# A nanobody against an SHSP domain-containing protein

The surface this nanobody covers has two main parts: a stretch where a strand runs into a proline-containing loop, and an extended tail at the C-terminus. The target is an SHSP (small heat shock protein) domain-containing protein from Bacteria candidate phyla, and the sequence shown may be just one domain of it.

Target sequence: MKHSVSDLDNDYNVTQINVVFDEASELEDTALAIIHWQPLYDLYVTGDSVVVTIEIAGVAVRDFAIYLGREYLIIDGLRKSHDVFTSDCCTFHNIEIPYGRFNRKIDFPIPVEPRQYQYSVNHGILTLKLPCVKEKIIPVEEG

Starting nanobody: DVQLQASGGGSVQAGGSLRLSCVASQNLDDFMSLGWYRQVPGSQRERVALIYNGTATYAGSVEGRFTISRDNAKNSIYLQMNNLKPEDSAVYYCRAVRQRAYWGQGTQVTVSS

Folding the sequences together gives this model.
């Protein structure tokens, strides 16, 4: 039995991340919500894969989606605030953690095979491993 | 902040050649990848050629006919297109990637049979 997400499961295998394959650039027409923050990320290339790590601490897997193309991904979701922000029984002295709707586009330096993605979520870090498109390598002329 | 200016398109008969140029507003060494894409109306842009980490890759449909190159002194990327076919007709865009992708404005290539 195969599921449409990565075979790397991070929790109880109860909830899987939402991945939408963007083959038609439809995302630009639907992104009208007010964006409150952008997650931090790293991107690196190792052998034949692009690896993206995204800091999403406090974000439930059901509360975000990955829109995944050959040359980019978009993470879009919601980090829900603490119940204490709706309470009148406290005084805030410092508030720095961003909450609310987030969206970030991450462009790849080389094209990937989106449908062959693998993922993990550990300690609030989402890791996506995306195999590169396999192609013949040719030395570049300096002109 | 980053600007890419594409040029060199035009009309040519099948079997002919064209050389596309793309001038960047910054040193080419600032980018992790440099490439050429093309788009036919109604279709997605497709990668034609890419320079990454000092090496080039090509779409299978253009391998052996197209050559990507760069000139760091002129901040320019080139696409030499030989033995052109009608199916190569498209708008060609240069692309440079640092932390994000930057695109040129495109240059039309039309190949008549």
């Amino acid at each position: 039995m195969k599921h449409s997400v990565s075979d790397l499961d991070n929790d109880y295998n109860v909830t899987q991340i939402n991945v939408v394959f963007d083959e038609a650039s439809e995302l630009e027409d639907t992104a009208l919500a007010i964006i409150h923050w952008q997650p931090l990320y790293d991107l690196y290339v190792t052998g034949d894969s692009v690896v993206v790590t995204i800091e999403i601490a406090g974000v439930a897997v059901r509360d975000f989606a990955i829109y995944l193309g050959r040359e980019y991904l978009i993470i879009d979701g919601l980090r829900k605030s603490h119940d204490v922000f709706t309470s009148d029984c406290c005084t805030f002295h410092n508030i720095e953690i961003p909450y609310g709707r987030f969206n970030r586009k991450i462009d790849f330096p080389i094209p990937v095979e989106p449908r062959q993605y693998q993922y993990s979520v550990n300690h609030g870090i989402l890791t996506l491993k995306l195999p590169c498109v396999k192609e013949k390598i040719i030395p570049v002329e300096e002109g | 902040d980053v600007q890419l200016q594409a040029s060199g398109g035009g009309s040519v008969q099948a079997g002919g050649s064209l050389r596309l140029s793309c001038v960047a507003s910054q040193n080419l060494d600032d980018f992790m990848s440099l490439g050429w894409y093309r788009q036919v109306p109604g279709s997605q842009r497709e990668r034609v050629a890419l320079i990454y980490n000092g090496t080039a890759t090509y779409a299978g449909s253009v391998e052996g006919r197209f050559t990507i190159s760069r000139d760091n002194a002129k901040n320019s990327i080139y696409l030499q297109m030989n033995n052109l076919k009608p199916e190569d007709s498209a708008v060609y865009y240069c692309r440079a990637v640092r932390q994000r992708a930057y695109w040129g404005q495109g240059t039309q290539v039309t190949v008549s049979s």

Nothing here is measured in a laboratory: all structures and effects on binding are computed. Residues are numbered sequentially along each chain, not by an antibody scheme. Each trial mutates the binder and is compared with the template, the best design up to that point.

## Contacts from CDR3 and CDR2

The first trial changes Gln99 to Glu and Ala101 to Ser. Gln99 only grazes the target's Tyr41, while Ala101 rests on the target's Asp107 and hydrogen-bonds to it through its own backbone. Would the pair hurt how this binder sticks to the target?

No, likely no real effect, and the template stays. Ser101 adds a side-chain hydrogen bond to Asp107, and Glu99 remains peripheral. New polar contacts may bring little when they replace equally good ones with water.

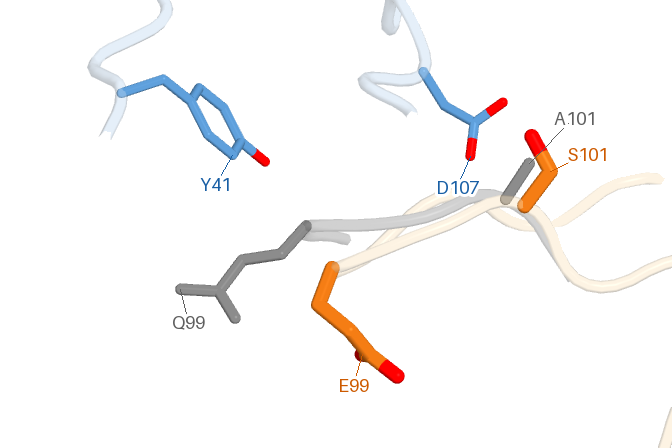
Gln99 to Glu and Ala101 to Ser near the target's Tyr41 and Asp107, with old side chains gray, new ones orange and target residues blue. Here and below, any dashes link polar atoms that lie close in one sampled model; the discussion ignores those that don't recur across predictions.

The binder's Tyr52, in CDR2, lies against a hydrophobic patch formed by the target's Val45, Pro109 and Ile110. What happens to binding with Tyr52 to Val?

It likely goes down, so Tyr52 stays. The variant cannot be placed on the target with confidence, leaving no contacts to read. Hydrophobic character alone is apparently not enough here.

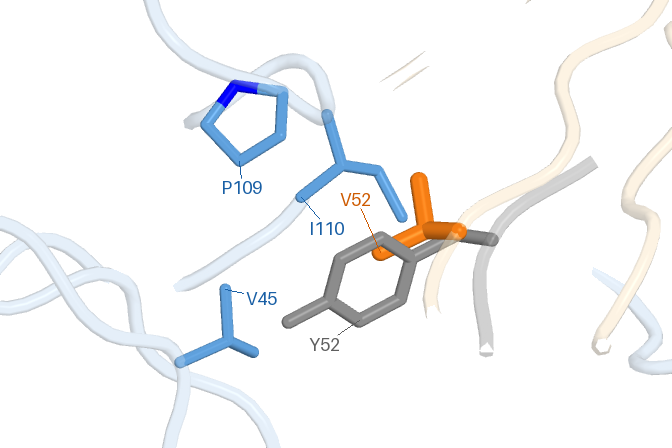
Tyr52 to Val beside the target's Val45, Pro109 and Ile110.

Further along CDR2, Tyr58 leans on Ile138 in the target's tail. Which direction does the affinity move with Tyr58 to Ala?

Upward, by prediction, and this variant becomes the template. Ala58 still touches Ile138, and its backbone now hydrogen-bonds with that of the target's Lys136. The binder's Thr67 also meets the target's Glu141. Removing the ring probably lets the tail lie closer and pair like a strand.

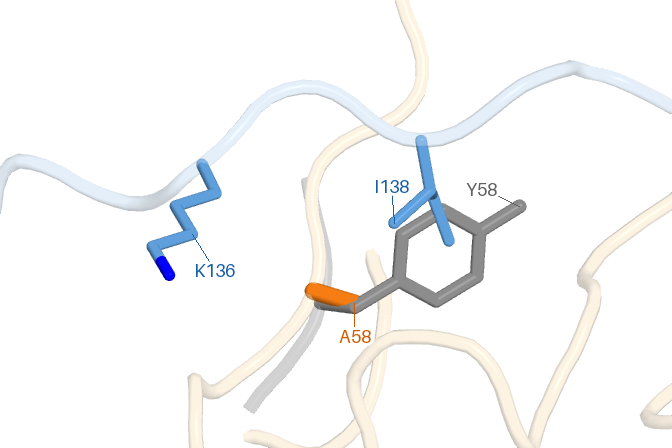
Tyr58 to Ala with the target's Lys136 and Ile138.

The next trial changes Tyr52 to Phe, removing only the hydroxyl from the side chain that covers the target's Val45, Pro109 and Ile110. Does this compromise binding relative to the template?

Yes, severely in the prediction, and the mutation is dropped. No reliable bound arrangement emerges. The hydroxyl seems to matter, though the tyrosine's modelled contacts include no hydrogen bond to the target that would explain why.

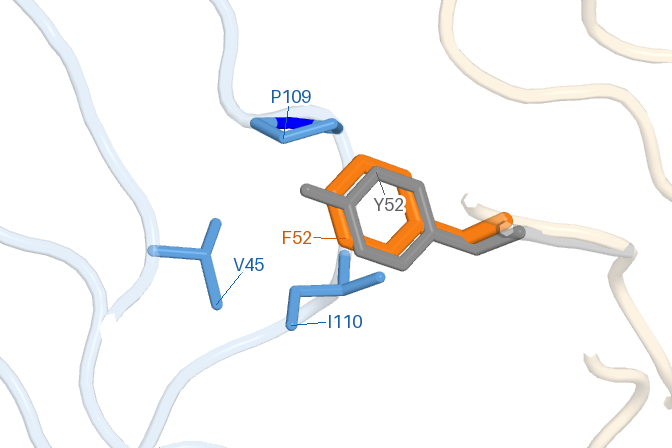
Tyr52 to Phe beside the target's Val45, Pro109 and Ile110.

## Around the target's Pro109

Ser33, in the binder's CDR1, touches the target's Pro109 and hydrogen-bonds to its backbone. Does the Ser33 to Gly variant bind less well than the template?

Yes, it is predicted to bind less well, and Ser33 is kept. Its position on the target is uncertain. Glycine has no hydroxyl to offer the proline's carbonyl, a plausible cause of the loss.

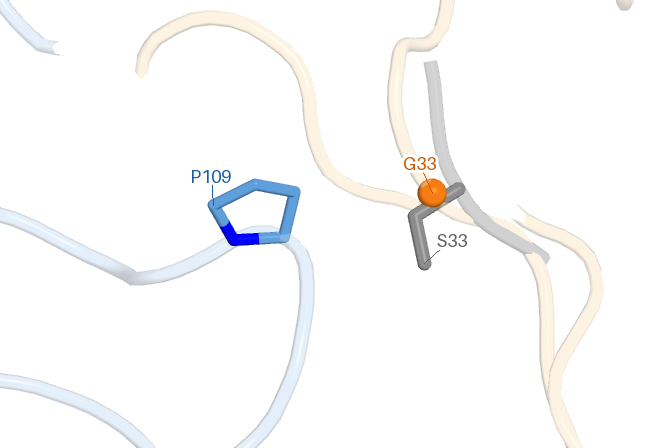
Ser33 to Gly next to the target's Pro109.

In CDR3, Arg95 hydrogen-bonds to the backbone of the target's Glu71 and Phe108, while Gln99 skims the target's Tyr41 and Asp107. Judge the variant with Arg95 to Ile and Gln99 to Arg: does binding drop?

Yes, it is expected to drop steeply, and neither mutation is kept. The model finds no convincing complex. Isoleucine cannot make arginine's side-chain hydrogen bonds, but this trial alone cannot divide the blame between the mutations.

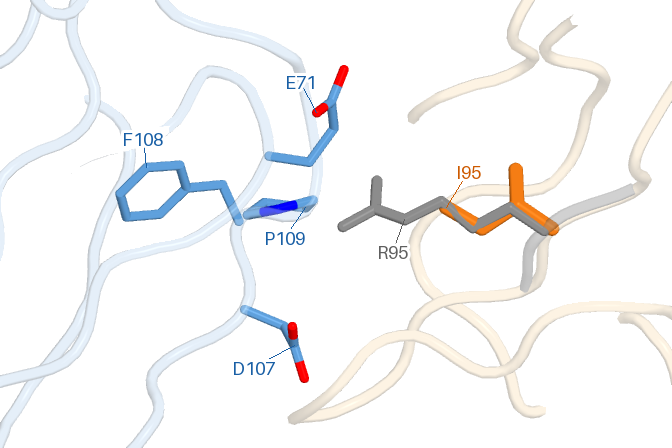
Arg95 to Ile, with the variant laid onto the earlier design's pose, near the target's Glu71, Asp107, Phe108 and Pro109.

Val97, also in CDR3, rests on the target's Pro109. Would Val97 to Trp hurt the binder's hold?

No, it should help, actually, and the variant becomes the template. Trp97 spreads across the target's Asp107, Phe108 and Pro109 and hydrogen-bonds to the backbone at Asp107 and Phe108. The broad ring presumably covers surface that valine leaves open, outweighing the contacts that the binder's Arg95 loses with the target's Glu71.

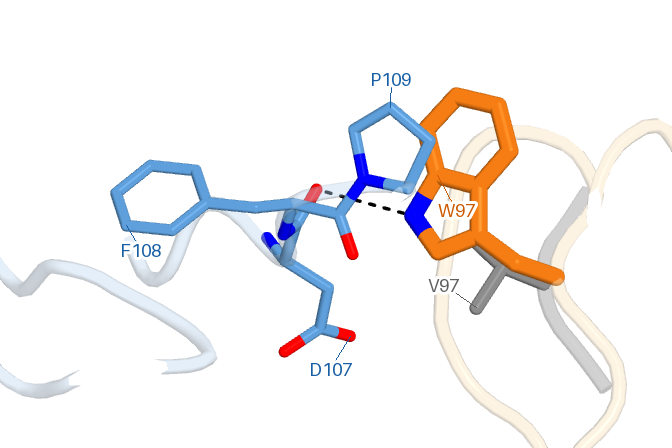
Val97 to Trp against the target's Asp107, Phe108 and Pro109.

## The target's tail and the neighbouring patch

The binder's Thr57 lies along the target's Glu135, Lys136 and Ile137. What happens to binding with Thr57 to Asp?

It likely stays put, and the template is unchanged. Asp57 rests against Glu135 alone. A short polar side chain seems acceptable here, even an acidic one beside a glutamate.

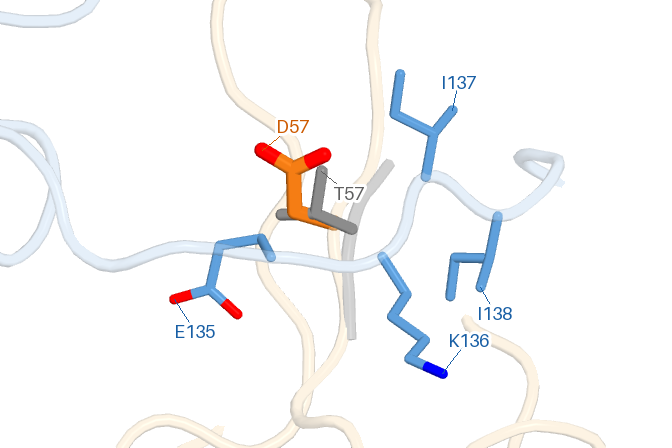
Thr57 to Asp along the target's Glu135 to Ile138.

Another trial changes Ser33 to Ile, replacing the small residue that hydrogen-bonds to the target's Pro109 backbone. Which way does the affinity move?

Sharply downward, according to the model, so Ser33 stays. No dependable placement is found. Like glycine, isoleucine lacks the hydroxyl, and its branched bulk may also crowd the proline.

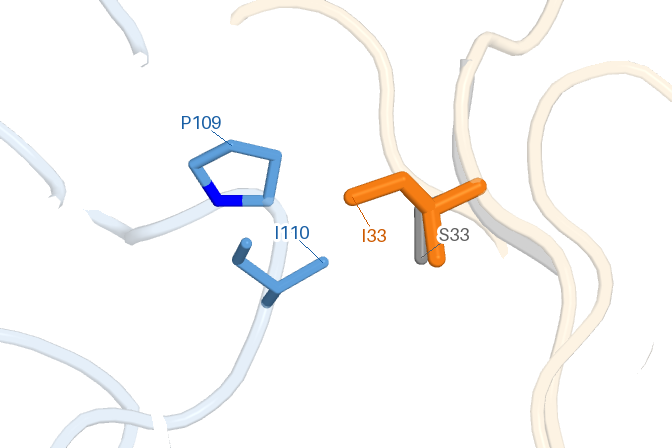
Ser33 to Ile, with the variant laid onto the earlier design's pose, near the target's Pro109 and Ile110.

Thr57 to Trp puts a large ring where threonine meets the target's Glu135, Lys136 and Ile137. Does it compromise binding relative to the template?

Yes, the predicted loss is large, and it is set aside. Trp57 touches Glu135 and Ile137 but not Lys136, and the backbone bond between the binder's Ile68 and the target's Glu141 disappears. The ring may shift the tail out of its preferred path.

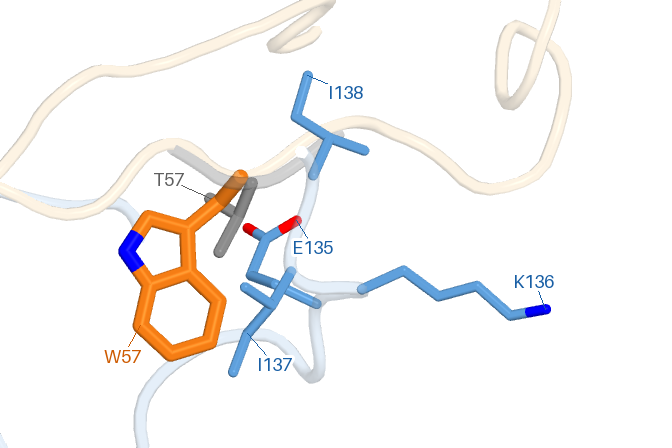
Thr57 to Trp along the target's Glu135 to Ile138.

The next trial combines Thr57 to Asp with Ala101 to Thr. The old residues contact the target's Glu135 to Ile137 and its Asp107, respectively. Does this variant bind less well than the template?

No, it is predicted to bind better, and both mutations enter the template. Asp57 now hydrogen-bonds to the backbone of Glu135 and Lys136, while Thr101 keeps alanine's contacts with Asp107. The binder's Arg47 reaches the backbone of the target's Val133, and the binder's Arg70 engages the target's Val140 and Gly143. The tail appears better secured, but Asp57 alone made no clear difference and Thr101 is untested alone, so the gain belongs to the pair.

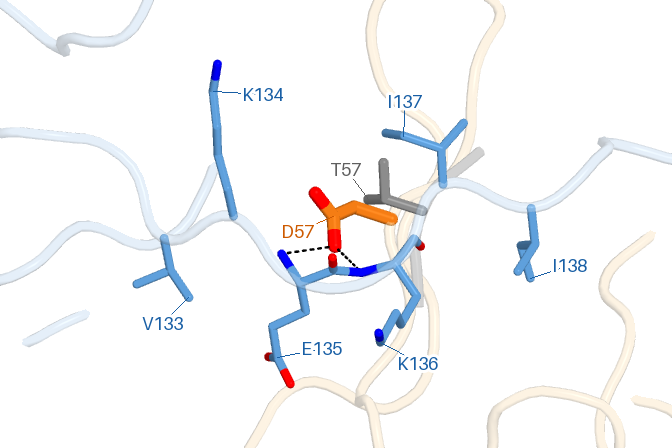
Thr57 to Asp along the target's Val133 to Ile138.

Tyr52 to Arg brings a positive charge to the residue covering the target's Val45, Pro109 and Ile110. Judge this variant: does binding drop?

Yes, the computed drop is large, and Tyr52 remains. The complex cannot be modelled with confidence. A flexible, charged side chain probably suits this hydrophobic patch poorly, and the valine and phenylalanine results suggest a need for tyrosine specifically.

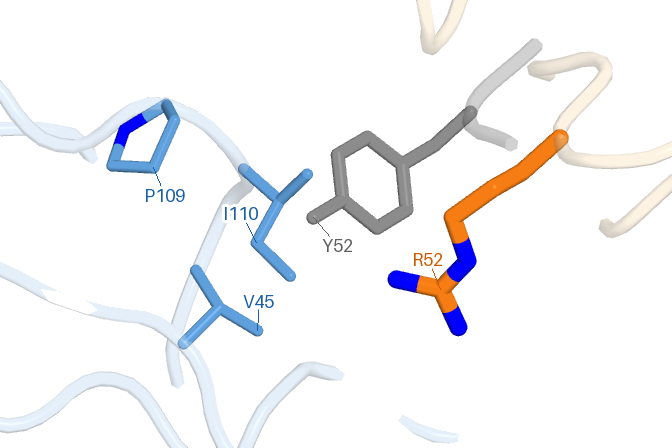
Tyr52 to Arg beside the target's Val45, Pro109 and Ile110.

The template's Asp57 hydrogen-bonds to the backbone of the target's Glu135 and Lys136. Would Asp57 to Leu, similar in shape but nonpolar, hurt binding?

Yes, it is predicted to hurt badly, and it is not kept. Leu57 touches Glu135 and Ile137 but makes no hydrogen bonds there. The bonds from the binder's Arg47 to the target's Val133 and from the binder's Gly60 to Glu135 also go. Hydrophobic contact apparently cannot replace this polar network.

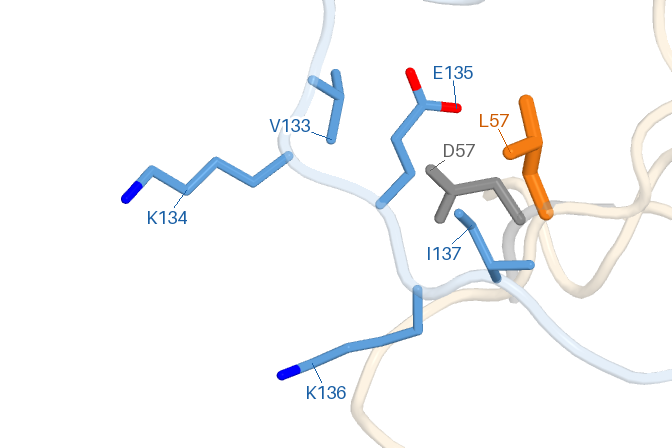
Asp57 to Leu along the target's Val133 to Ile137.

Next door, the binder's Ala56 sits against the target's Ile138 and pairs with it backbone to backbone. What happens to binding with Ala56 to Leu?

It likely falls a long way, so Ala56 stays. Leu56 touches the target's Ile138 and Pro139, but the backbone pairing is lost, along with the hydrogen bonds from Asp57. The larger side chain seems to hold the chains apart.

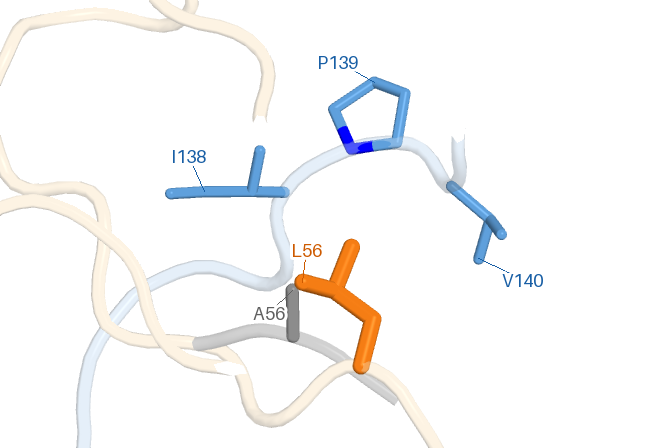
Ala56 to Leu near the target's Ile138, Pro139 and Val140.

## CDR3 and the base of the tail

Trp97 to Val restores the starting residue where the binder's ring spans the target's Asp107, Phe108 and Pro109. Which direction does the affinity move?

Far downward, by prediction, and Trp97 is retained. The variant has no trustworthy position on the target. The other accepted mutations apparently cannot make up for the lost coverage.

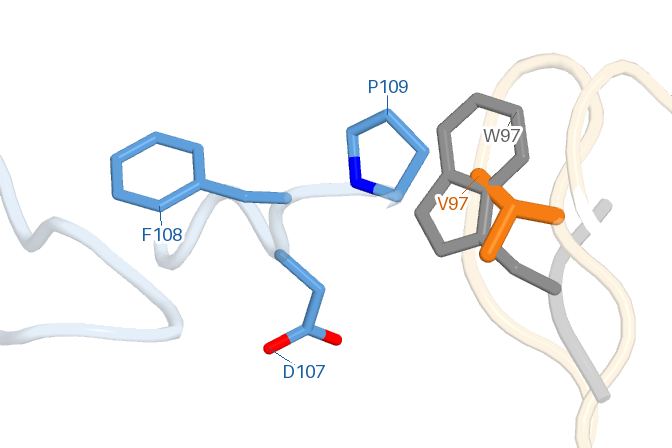
Trp97 to Val against the target's Asp107, Phe108 and Pro109.

Asp57 to Gly removes the side chain that bonds to the backbone of the target's Glu135 and Lys136. Does it compromise binding relative to the template?

Yes, heavily in the model, so Asp57 stays. Gly57 only brushes the tail, and the binder's Arg47 and Gly60 lose the same hydrogen bonds as with leucine. Avoiding bulk is therefore unlikely to be enough: the position seems to need a short polar group.

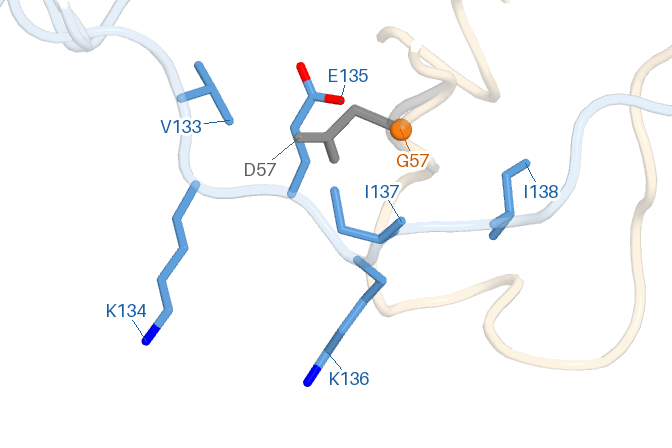
Asp57 to Gly along the target's Val133 to Ile138.

Trp97 both covers the target's Asp107 to Pro109 and hydrogen-bonds to the backbone there. Does the Trp97 to Phe variant bind less well than the template?

No, it is expected to bind about as well, and the template stands. Phe97 covers the same residues without the hydrogen bonds. Set beside valine, this suggests that aromatic packing supplies most of the benefit.

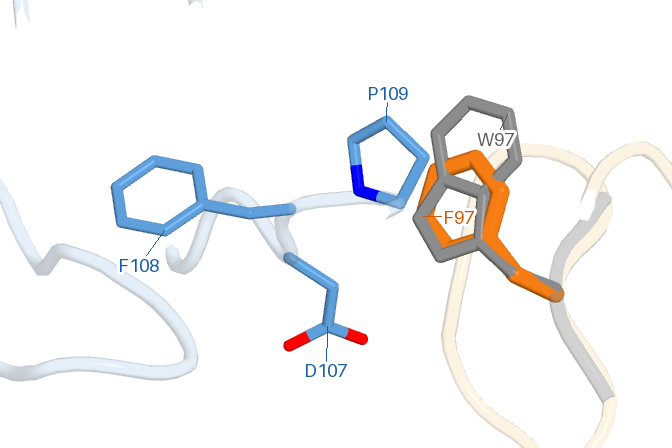
Trp97 to Phe against the target's Asp107, Phe108 and Pro109.

The binder's Gln99 has only glancing contact with the target's Tyr41 and Asp107. Judge Gln99 to Arg on its own: does binding drop?

No, predicted binding holds steady, and Gln99 is left in place. Arg99 is just as marginal to the interface. This points to Arg95 to Ile as the likely cause of the earlier double mutant's loss, although the template has changed since then.

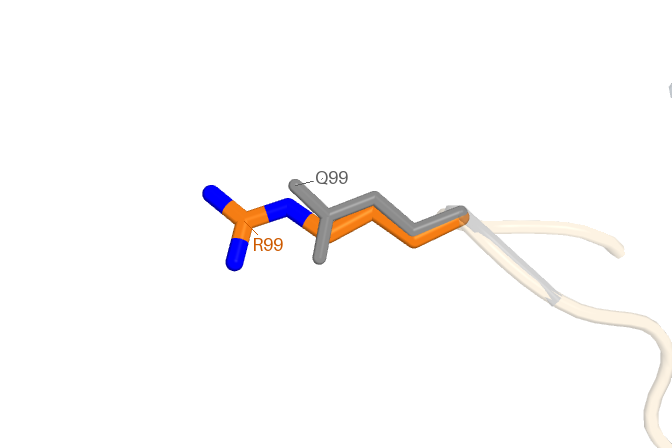
Gln99 to Arg, with no target residue close enough to be drawn.

## The whole interface

The best design carries Thr57 to Asp, Tyr58 to Ala, Val97 to Trp and Ala101 to Thr. It is predicted to bind far better than the starting nanobody, with moderate confidence in the modelled interface.

Final nanobody: DVQLQASGGGSVQAGGSLRLSCVASQNLDDFMSLGWYRQVPGSQRERVALIYNGTADAAGSVEGRFTISRDNAKNSIYLQMNNLKPEDSAVYYCRAWRQRTYWGQGTQVTVSS

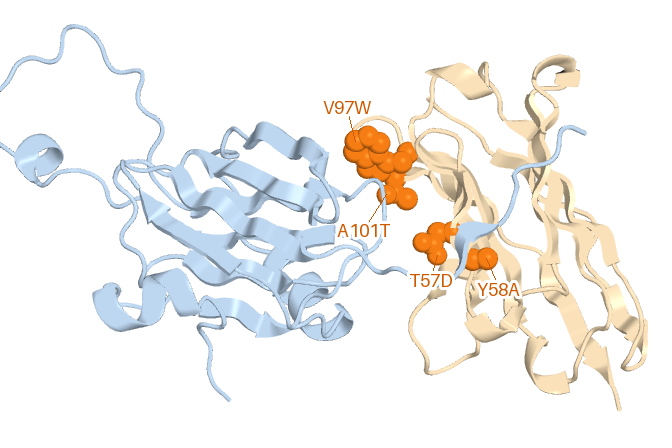
The final complex, with the target pale blue, the binder pale orange and the side chains that differ from the start as orange spheres.

Around the target's Asp107 to Ile110, the predictions favor a binder with an aromatic ring at 97, either Trp or Phe, and tyrosine specifically at 52. They also favor Ser33 and probably Arg95, which hydrogen-bond to the target's backbone. Binder position 99 tolerates either charge, and Thr101 is supported only together with Asp57.

Along the target's tail, the predictions favor close backbone pairing, with alanine at binder positions 56 and 58 and a short polar residue at 57, best Asp in the company of Thr101. They argue against bulk at 56 to 58, a nonpolar or absent side chain at 57, shrinking 97 to valine, and giving up the hydroxyl at 33 or 52.